The target is a response regulator from Clostridium beijerinckii.

Target sequence: MYGVLIADDEPLMRASLKVMISKVEGFEVLYSVGSGEQAVEICKNNKIDIVFMDIMMPGESGIESSKKIYTINPSTTIFIVSSYNSFDFAIEALKTKVKEYISKPVSFSQIEKLLSNYKDENQNVKSEIEGNKYDSLLLIIKEKITKKCIMKFLR

Starting minibinder: MSNKDVELYAYDEIDGIVVEVYKVKDDGRDILLFSAYRAGDSNYPPYELDDPDISPEEALRRAKAYAN

The predicted pose of the binder on its target:
């Protein structure tokens, strides 16, 4: 049973993630908090396997909180969940050790895939060849930036 | 230890469309969420129902109205 922490300042988003994660066997939401600071504090005092972290919260950004959580325990897997896609955040996300970036709106199929992959990687000690998280995150960011530029020119 | 904060509050499946309503405890509050989707398609995010105190039958009626 893997322990999950959700950090998002929107109650609807926290509830939505709870529903989607509850449908995947082997995972339990242990904490659901509204700030990055609270998420960091929980990770200091508890063993957390997975964090779903929003970028834009009042106070500390999810990027900064993710860096702190990685320092506390590099084994904690962090998934960034955000509707925000500015170039500046893309650069900062590449500098972090997060596992994957998830664009809102979040679907159950995305959550199921992420959690199933997590189980496979943690049960299989050797799983090296599968795609690099930096490459996946970079491709998602590039696609969003490119679409934004194209839309601007077509107007 | 964990409590299950998530309850399947109501469910229906009509003509290949699944309607699910969940009651979720979050930060001391109850939130009703629903999803309406074709079986095998789960790309739609859940939507909130404004009143967490409505009956399961009323929650289904409102969820179905949104799906149309």
């Amino acid at each position: 049973m893997y322990g999950v922490l959700i950090a998002d300042d929107e109650p609807l988003m926290r509830a939505s993630l709870k529903v989607m994660i509850s449908k995947v066997e082997g995972f339990e939401v242990l904490y659901s908090v509204g700030s990055g600071e609270q998420a960091v504090e929980i990770c200091k005092n508890n063993k957390i396997d997975i964090v779903f972290m929003d970028i834009m919260m009042p106070g500390e950004s999810g990027i900064e909180s993710s860096k702190k959580i990685y320092t506390i325990n590099p084994s904690t897997t962090i998934f960034i969940v955000s509707s925000y896609n500015s170039f500046d955040f893309a650069i900062e996300a590449l500098k972090t050790k997060v596992k994957e970036y998830i664009s809102k709106p979040v679907s159950f199929s995305q959550i199921e895939k992420l959690l199933s992959n997590y189980k496979d990687e943690n049960q299989n000690v050797k799983s090296e060849i599968e795609g690099n998280k930096y490459d996946s995150l970079l491709l998602i960011i590039k696609e969003k930036i490119t679409k934004k530029c194209i839309m601007k020119f077509l107007r | 230890m964990s409590n299950k904060d998530v309850e399947l509050y109501a469910y229906d499946e009509i003509d290949g469309i699944v309607v699910e309503v969940y009651k979720v405890k979050d930060d001391g509050r109850d939130i009703l969420l629903f999803s309406a989707y074709r079986a095998g398609d789960s790309n739609y995010p859940p939507y909130e129902l404004d009143d967490p105190d409505i009956s399961p039958e009323e929650a289904l009626r409102r969820a179905k109205a949104y799906a149309n």

All structures and binding effects here are computed, not measured.

Problem: Does swapping the binder's Val6 to Thr, Glu20 to Arg and Ser42 to Thr enhance affinity over the starting design, our first reference?

Solution: No, predicted affinity is greatly diminished, and no reliable pose emerges. In the reference, Val6 packs against target Lys18, Val19 and Ser22, Glu20 forms a salt bridge with target Lys23, and Ser42 touches target Phe108. Arginine could repel that lysine, but the three effects cannot be separated.

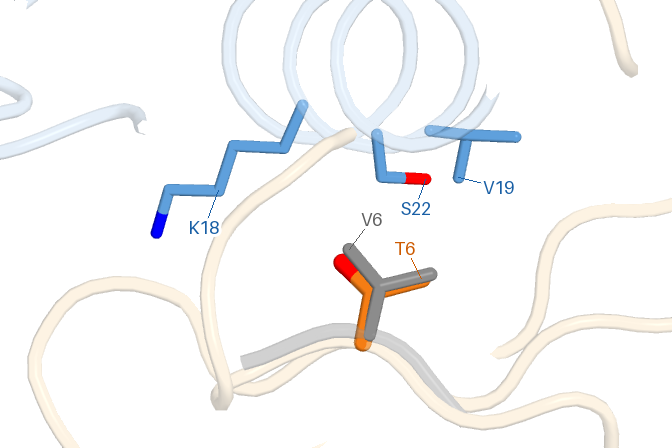
Val6 to Thr overlaid on the reference pose, with the old side chain gray, the new one orange and target Lys18, Val19 and Ser22 blue. Dashes in these pictures mark polar contacts in a single prediction; the discussion ignores those that don't recur across predictions.

Problem: Are Met1 to Leu and Asp26 to Phe harmful or helpful to the complex?

Solution: Very harmful, by prediction, leaving the pose uncertain. Met1 has no steady contact, whereas strand residue Asp26 pairs with target Arg14 and Lys18 and hydrogen-bonds to target Ser32. Phenylalanine can do neither, which may explain the loss.

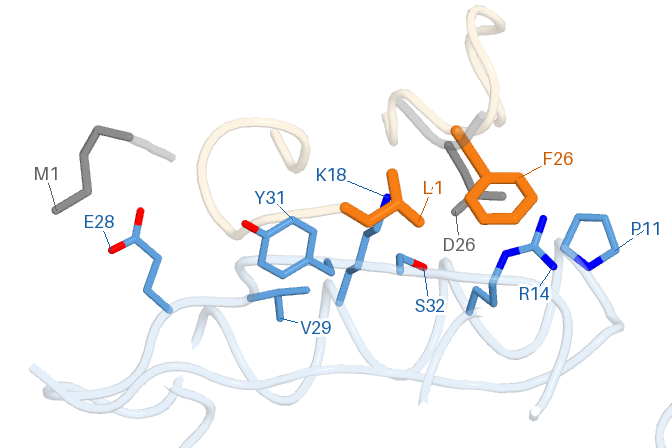
Asp26 to Phe and Met1 to Leu on the reference pose, near target Arg14, Lys18 and Ser32.

Problem: Would you expect Arg29 to Glu with Ser42 to Asp to push affinity up or down?

Solution: Neither direction, the prediction suggests. Binder position 29 has no steady contact either way. Asp42 leaves target Phe108 and only grazes target Ser109, to which the binder's Asn43 loses a hydrogen bond. The reference stays.

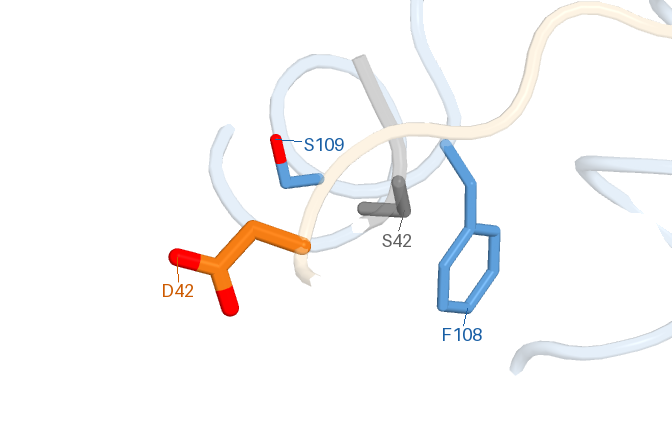
Ser42 to Asp, with target Phe108 and Ser109.

Problem: Does the mutant with Asp27 to Ser and Ser42 to Thr show enhanced affinity?

Solution: No, it is predicted to be far weaker, without a dependable pose. These loop residues only brush target Arg14 and rest on target Phe108, respectively. Both mutants carrying Thr42 fare badly, but neither isolates it.

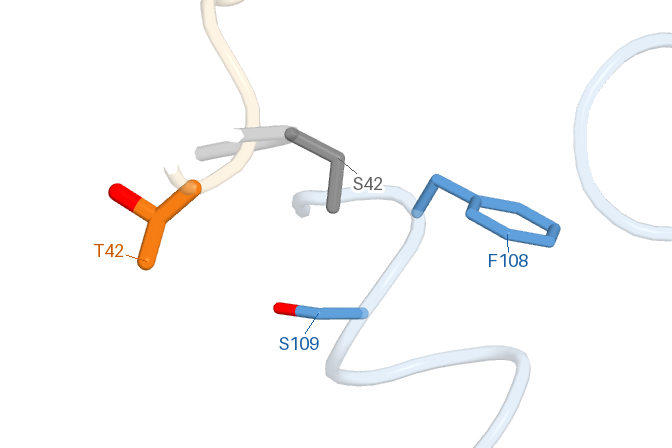
Ser42 to Thr on the reference pose, beside target Phe108 and Ser109.

Problem: Is Glu20 to Asp harmful or helpful?

Solution: Severely harmful in the model, which cannot place the binder with confidence. Aspartate keeps the charge but is one carbon shorter, so the salt bridge from this strand to target Lys23 probably needs glutamate's reach.

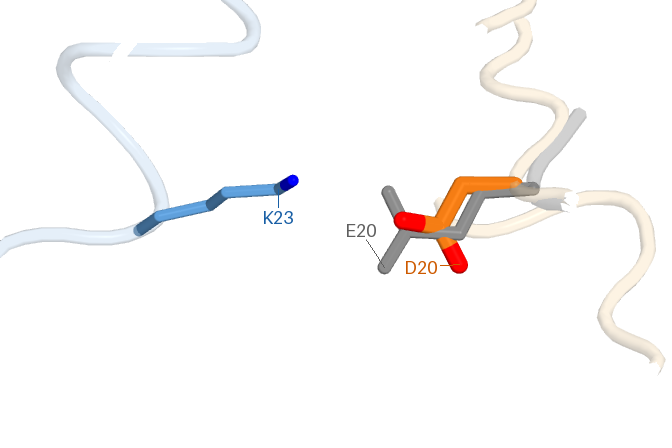
Glu20 to Asp on the reference pose, with target Lys23.

Problem: Which way do Tyr22 to Phe and Pro45 to Trp push affinity?

Solution: Sharply up, as computed, and this mutant becomes the reference. Phe22 still packs against target Val19 and Lys23, without tyrosine's hydrogen bond. Where Pro45 grazed target Val106, the broad Trp45 ring lies against target Ser107. The binder's Ser42 gains packing on target Ser109, while its Asn43 loses hydrogen bonds to target Ser107 and Ser109.

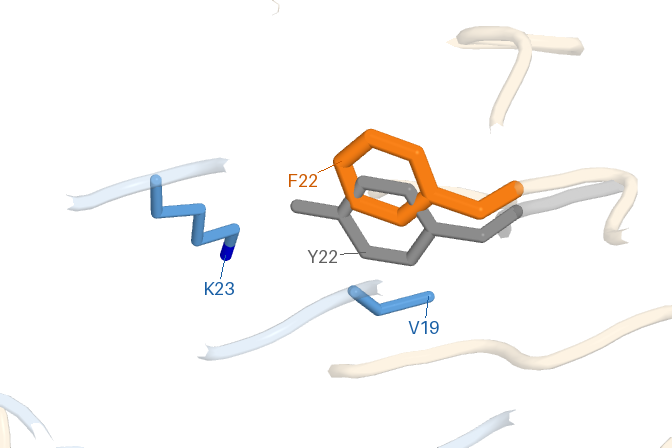
Tyr22 to Phe, with target Val19 and Lys23.

Problem: Does Asn3 to Ile enhance affinity over the reference?

Solution: No, predicted affinity drops steeply and the pose becomes unreliable. Loop residue Asn3 only skims target Lys18, Ser22 and Val29, contacts too light to explain the drop.

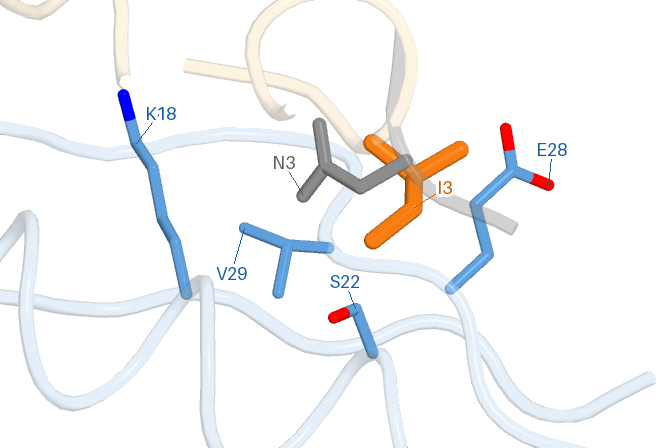
Asn3 to Ile on the reference pose, near target Lys18, Ser22 and Val29.

Problem: Is returning Phe22 to Tyr harmful or helpful?

Solution: Neither; it is predicted to be roughly neutral, and Phe22 stays. Tyrosine keeps the packing on target Val19 but not on target Lys23, which gains a hydrogen bond from the binder's Tyr37. Since either ring serves, Trp45 probably accounts for the earlier gain.

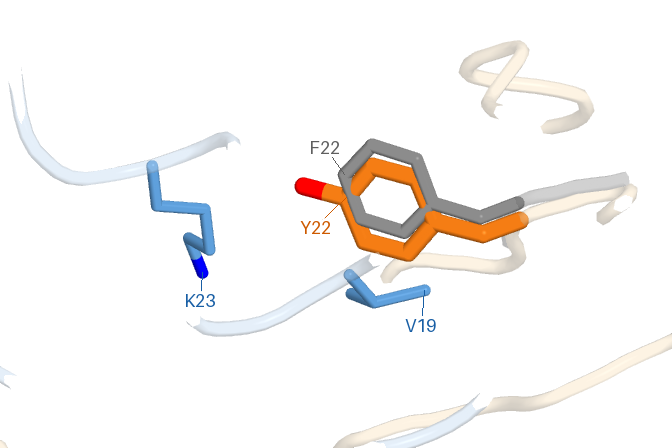
Phe22 to Tyr, with target Val19 and Lys23.

Problem: Do you think Asn3 to Phe, Leu33 to Arg and Tyr37 to Ser push affinity up or down?

Solution: Far down, in the prediction, with no trustworthy pose. Strand residue Leu33 packs on target Ala15 and Ser16, where a long, charged arginine may fit poorly. Tyr37 only grazes target Lys23, and a hydrophobic replacement for Asn3 has already proved costly alone, so the blame is uncertain.

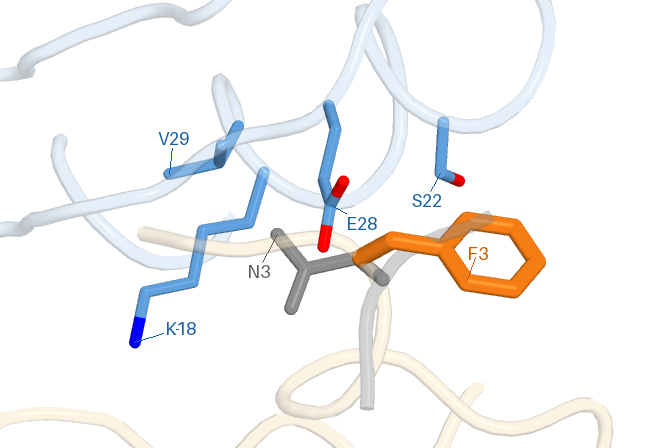
Asn3 to Phe on the reference pose, near target Lys18, Ser22 and Val29.

Problem: Does the mutant with Val18 to Glu, Arg29 to Glu and Asn43 to Asp show enhanced affinity?

Solution: No, predicted affinity is comparable, and the reference stands. Binder positions 18 and 29 make no steady contact, and Asp43 brushes target Ser107 and Ser109 as asparagine does. The added negative charge finds no partner.

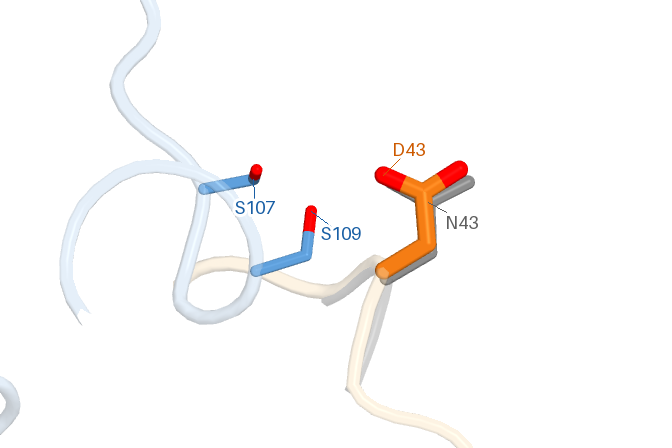
Asn43 to Asp, with target Ser107 and Ser109.

Problem: Are Met1 to Phe, Ser2 to Thr and Asp26 to Thr harmful or helpful?

Solution: Strongly harmful, as modelled, and the pose is unresolved. Met1 grazes target Ser22, and Ser2 hydrogen-bonds to the backbone of target Phe27. The likeliest cost is neutral Thr26, which cannot form salt bridges with target Arg14 and Lys18.

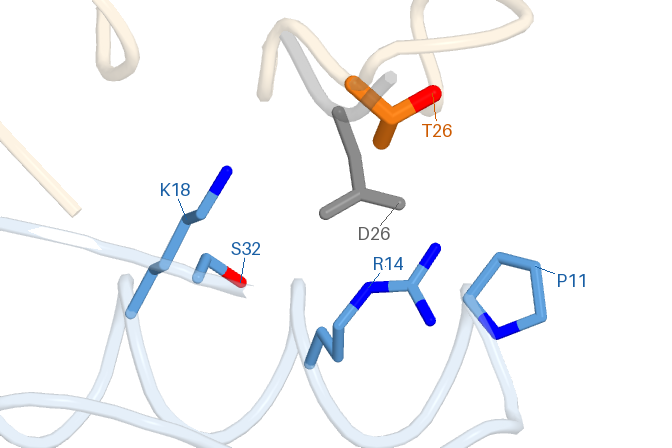
Asp26 to Thr on the reference pose, with target Arg14, Lys18 and Ser32.

Problem: Would Asp5 to Phe with Val24 to Glu move affinity up or down?

Solution: Down by a large predicted margin, with no credible pose. The first swap removes a salt bridge to target Lys18. The second puts a charge where valine packs against target Ala15 and Lys18. Either could be responsible.

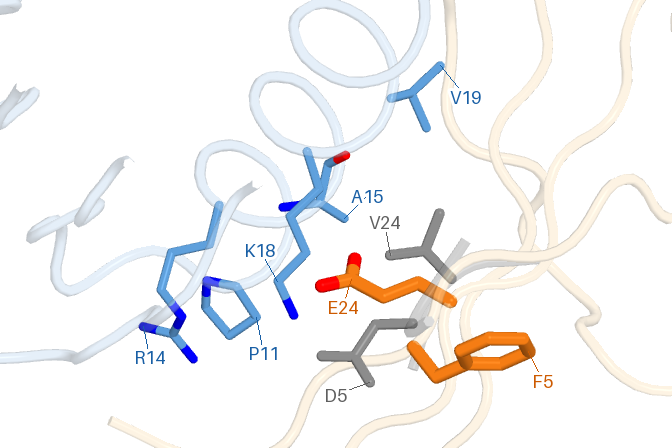
Val24 to Glu and Asp5 to Phe on the reference pose, near target Ala15 and Lys18.

Problem: Do Asp26 to Glu and Pro46 to Val enhance affinity?

Solution: No, computed affinity is much diminished and the placement is uncertain. Glutamate keeps the charge facing target Arg14 and Lys18. Valine replaces a loop proline that packs on target Ser16 and Met20, and its branching next to the backbone may suit that spot poorly.

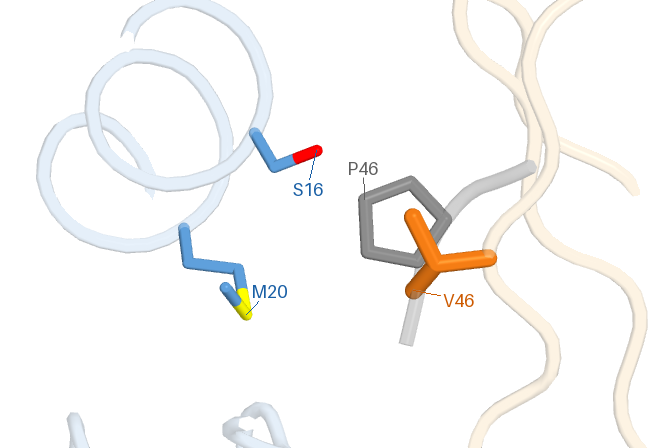
Pro46 to Val on the reference pose, with target Ser16 and Met20.

Problem: Is combining Asp27 to Asn, Ile31 to Leu and Tyr44 to Asp harmful or helpful?

Solution: Very harmful, the model predicts. Asn27 still grazes target Arg14, while Leu31 keeps target Pro11 but loses target Ala15. Tyr44 hydrogen-bonds to target Lys23 and holds target Phe108 through packing and a backbone hydrogen bond; aspartate keeps only a faint touch on Phe108. The binder's Trp45 also shifts from target Ser107 to Met20. Losing the tyrosine plausibly matters most.

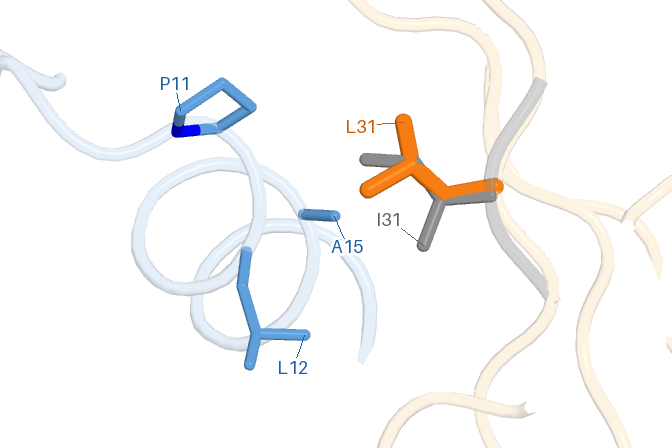
Ile31 to Leu, with target Pro11, Leu12 and Ala15.

Problem: In which direction do Phe22 to Tyr and Asn43 to Pro push affinity?

Solution: Down, according to the prediction. Tyr22 hydrogen-bonds to target Lys23 and is neutral alone, so suspicion falls on Pro43, which may reshape its loop. The proline packs on target Lys23 and Phe108, and the binder's Trp45 meets target Met13, Ser16 and Leu17. However, its Ser42 loses target Phe108 and a backbone hydrogen bond to target Ser109, and its Leu33 leaves target Ser16.

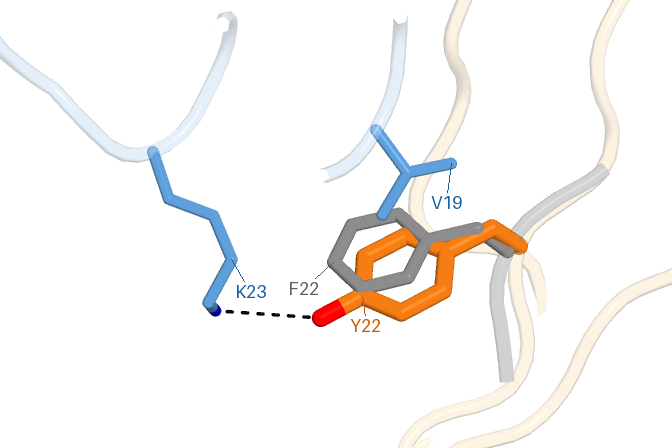
Phe22 to Tyr, beside target Val19 and Lys23.

Problem: Does Pro46 to Leu show enhanced affinity over the reference?

Solution: Yes, predicted affinity is enhanced, making this the new reference. Leucine keeps proline's contacts with target Ser16 and Met20 and adds target Val19. The binder's Trp45 now packs on target Val106 and hydrogen-bonds to the backbone of target Pro105. Longer than valine and branched farther out, leucine seems to fill this largely hydrophobic patch better.

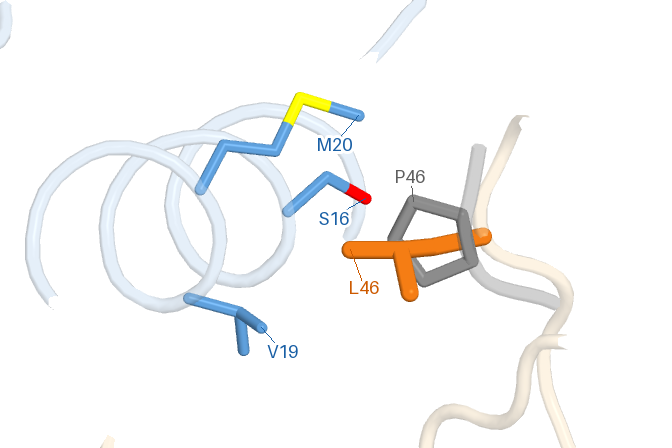
Pro46 to Leu, with target Ser16, Val19 and Met20.

Problem: Are Asp26 to Glu, Ser42 to Lys and Glu48 to Asn harmful or helpful?

Solution: Helpful, by prediction, and all three are kept. Glu26 retains both salt bridges and adds contacts with target Pro11 and Ser32. Lys42 preserves serine's contacts and reaches target Glu112 for a new salt bridge. Asn48 packs on target Leu12 as before, and the binder's Asp27 now pairs with target Arg14. No swap can claim sole credit, but the tolerance of Glu26 points to Val46 as the earlier liability.

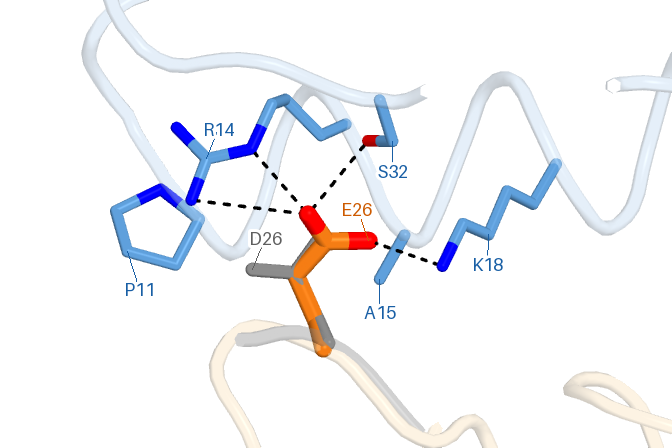
Asp26 to Glu, with target Pro11, Arg14, Lys18 and Ser32.

This last mutant is the best overall, predicted to bind far better than the start in a confidently modelled pose. It carries Phe22, Glu26, Lys42, Trp45, Leu46 and Asn48.

Final sequence: MSNKDVELYAYDEIDGIVVEVFKVKEDGRDILLFSAYRAGDKNYWLYNLDDPDISPEEALRRAKAYAN

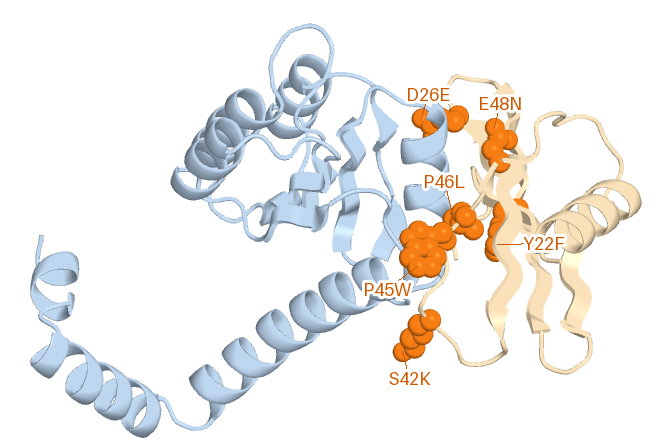
The final complex, with the target pale blue, the binder pale orange and the changed side chains as orange spheres.

Against the target helix spanning Pro11 to Lys23, the predictions favor hydrophobic packing bordered by acids. The binder's Val6, Val24, Ile31, Leu33, Leu46 and a ring at position 22 supply the packing. Its Asp5, Glu26 and Asp27 meet target Arg14 and Lys18, and its Glu20 reaches target Lys23.

Along the target stretch from Pro105 to Glu112, they favor the binder's large aromatics Tyr44 and Trp45, and probably its Lys42 opposite the target's glutamate. They argue against shortening the binder's Glu20 or making its Asn3 hydrophobic. Less certainly, since these swaps come in groups, they discourage removing the acid at binder position 26, placing charges at 24, 33 or 44, and using Thr42, Pro43 or Val46.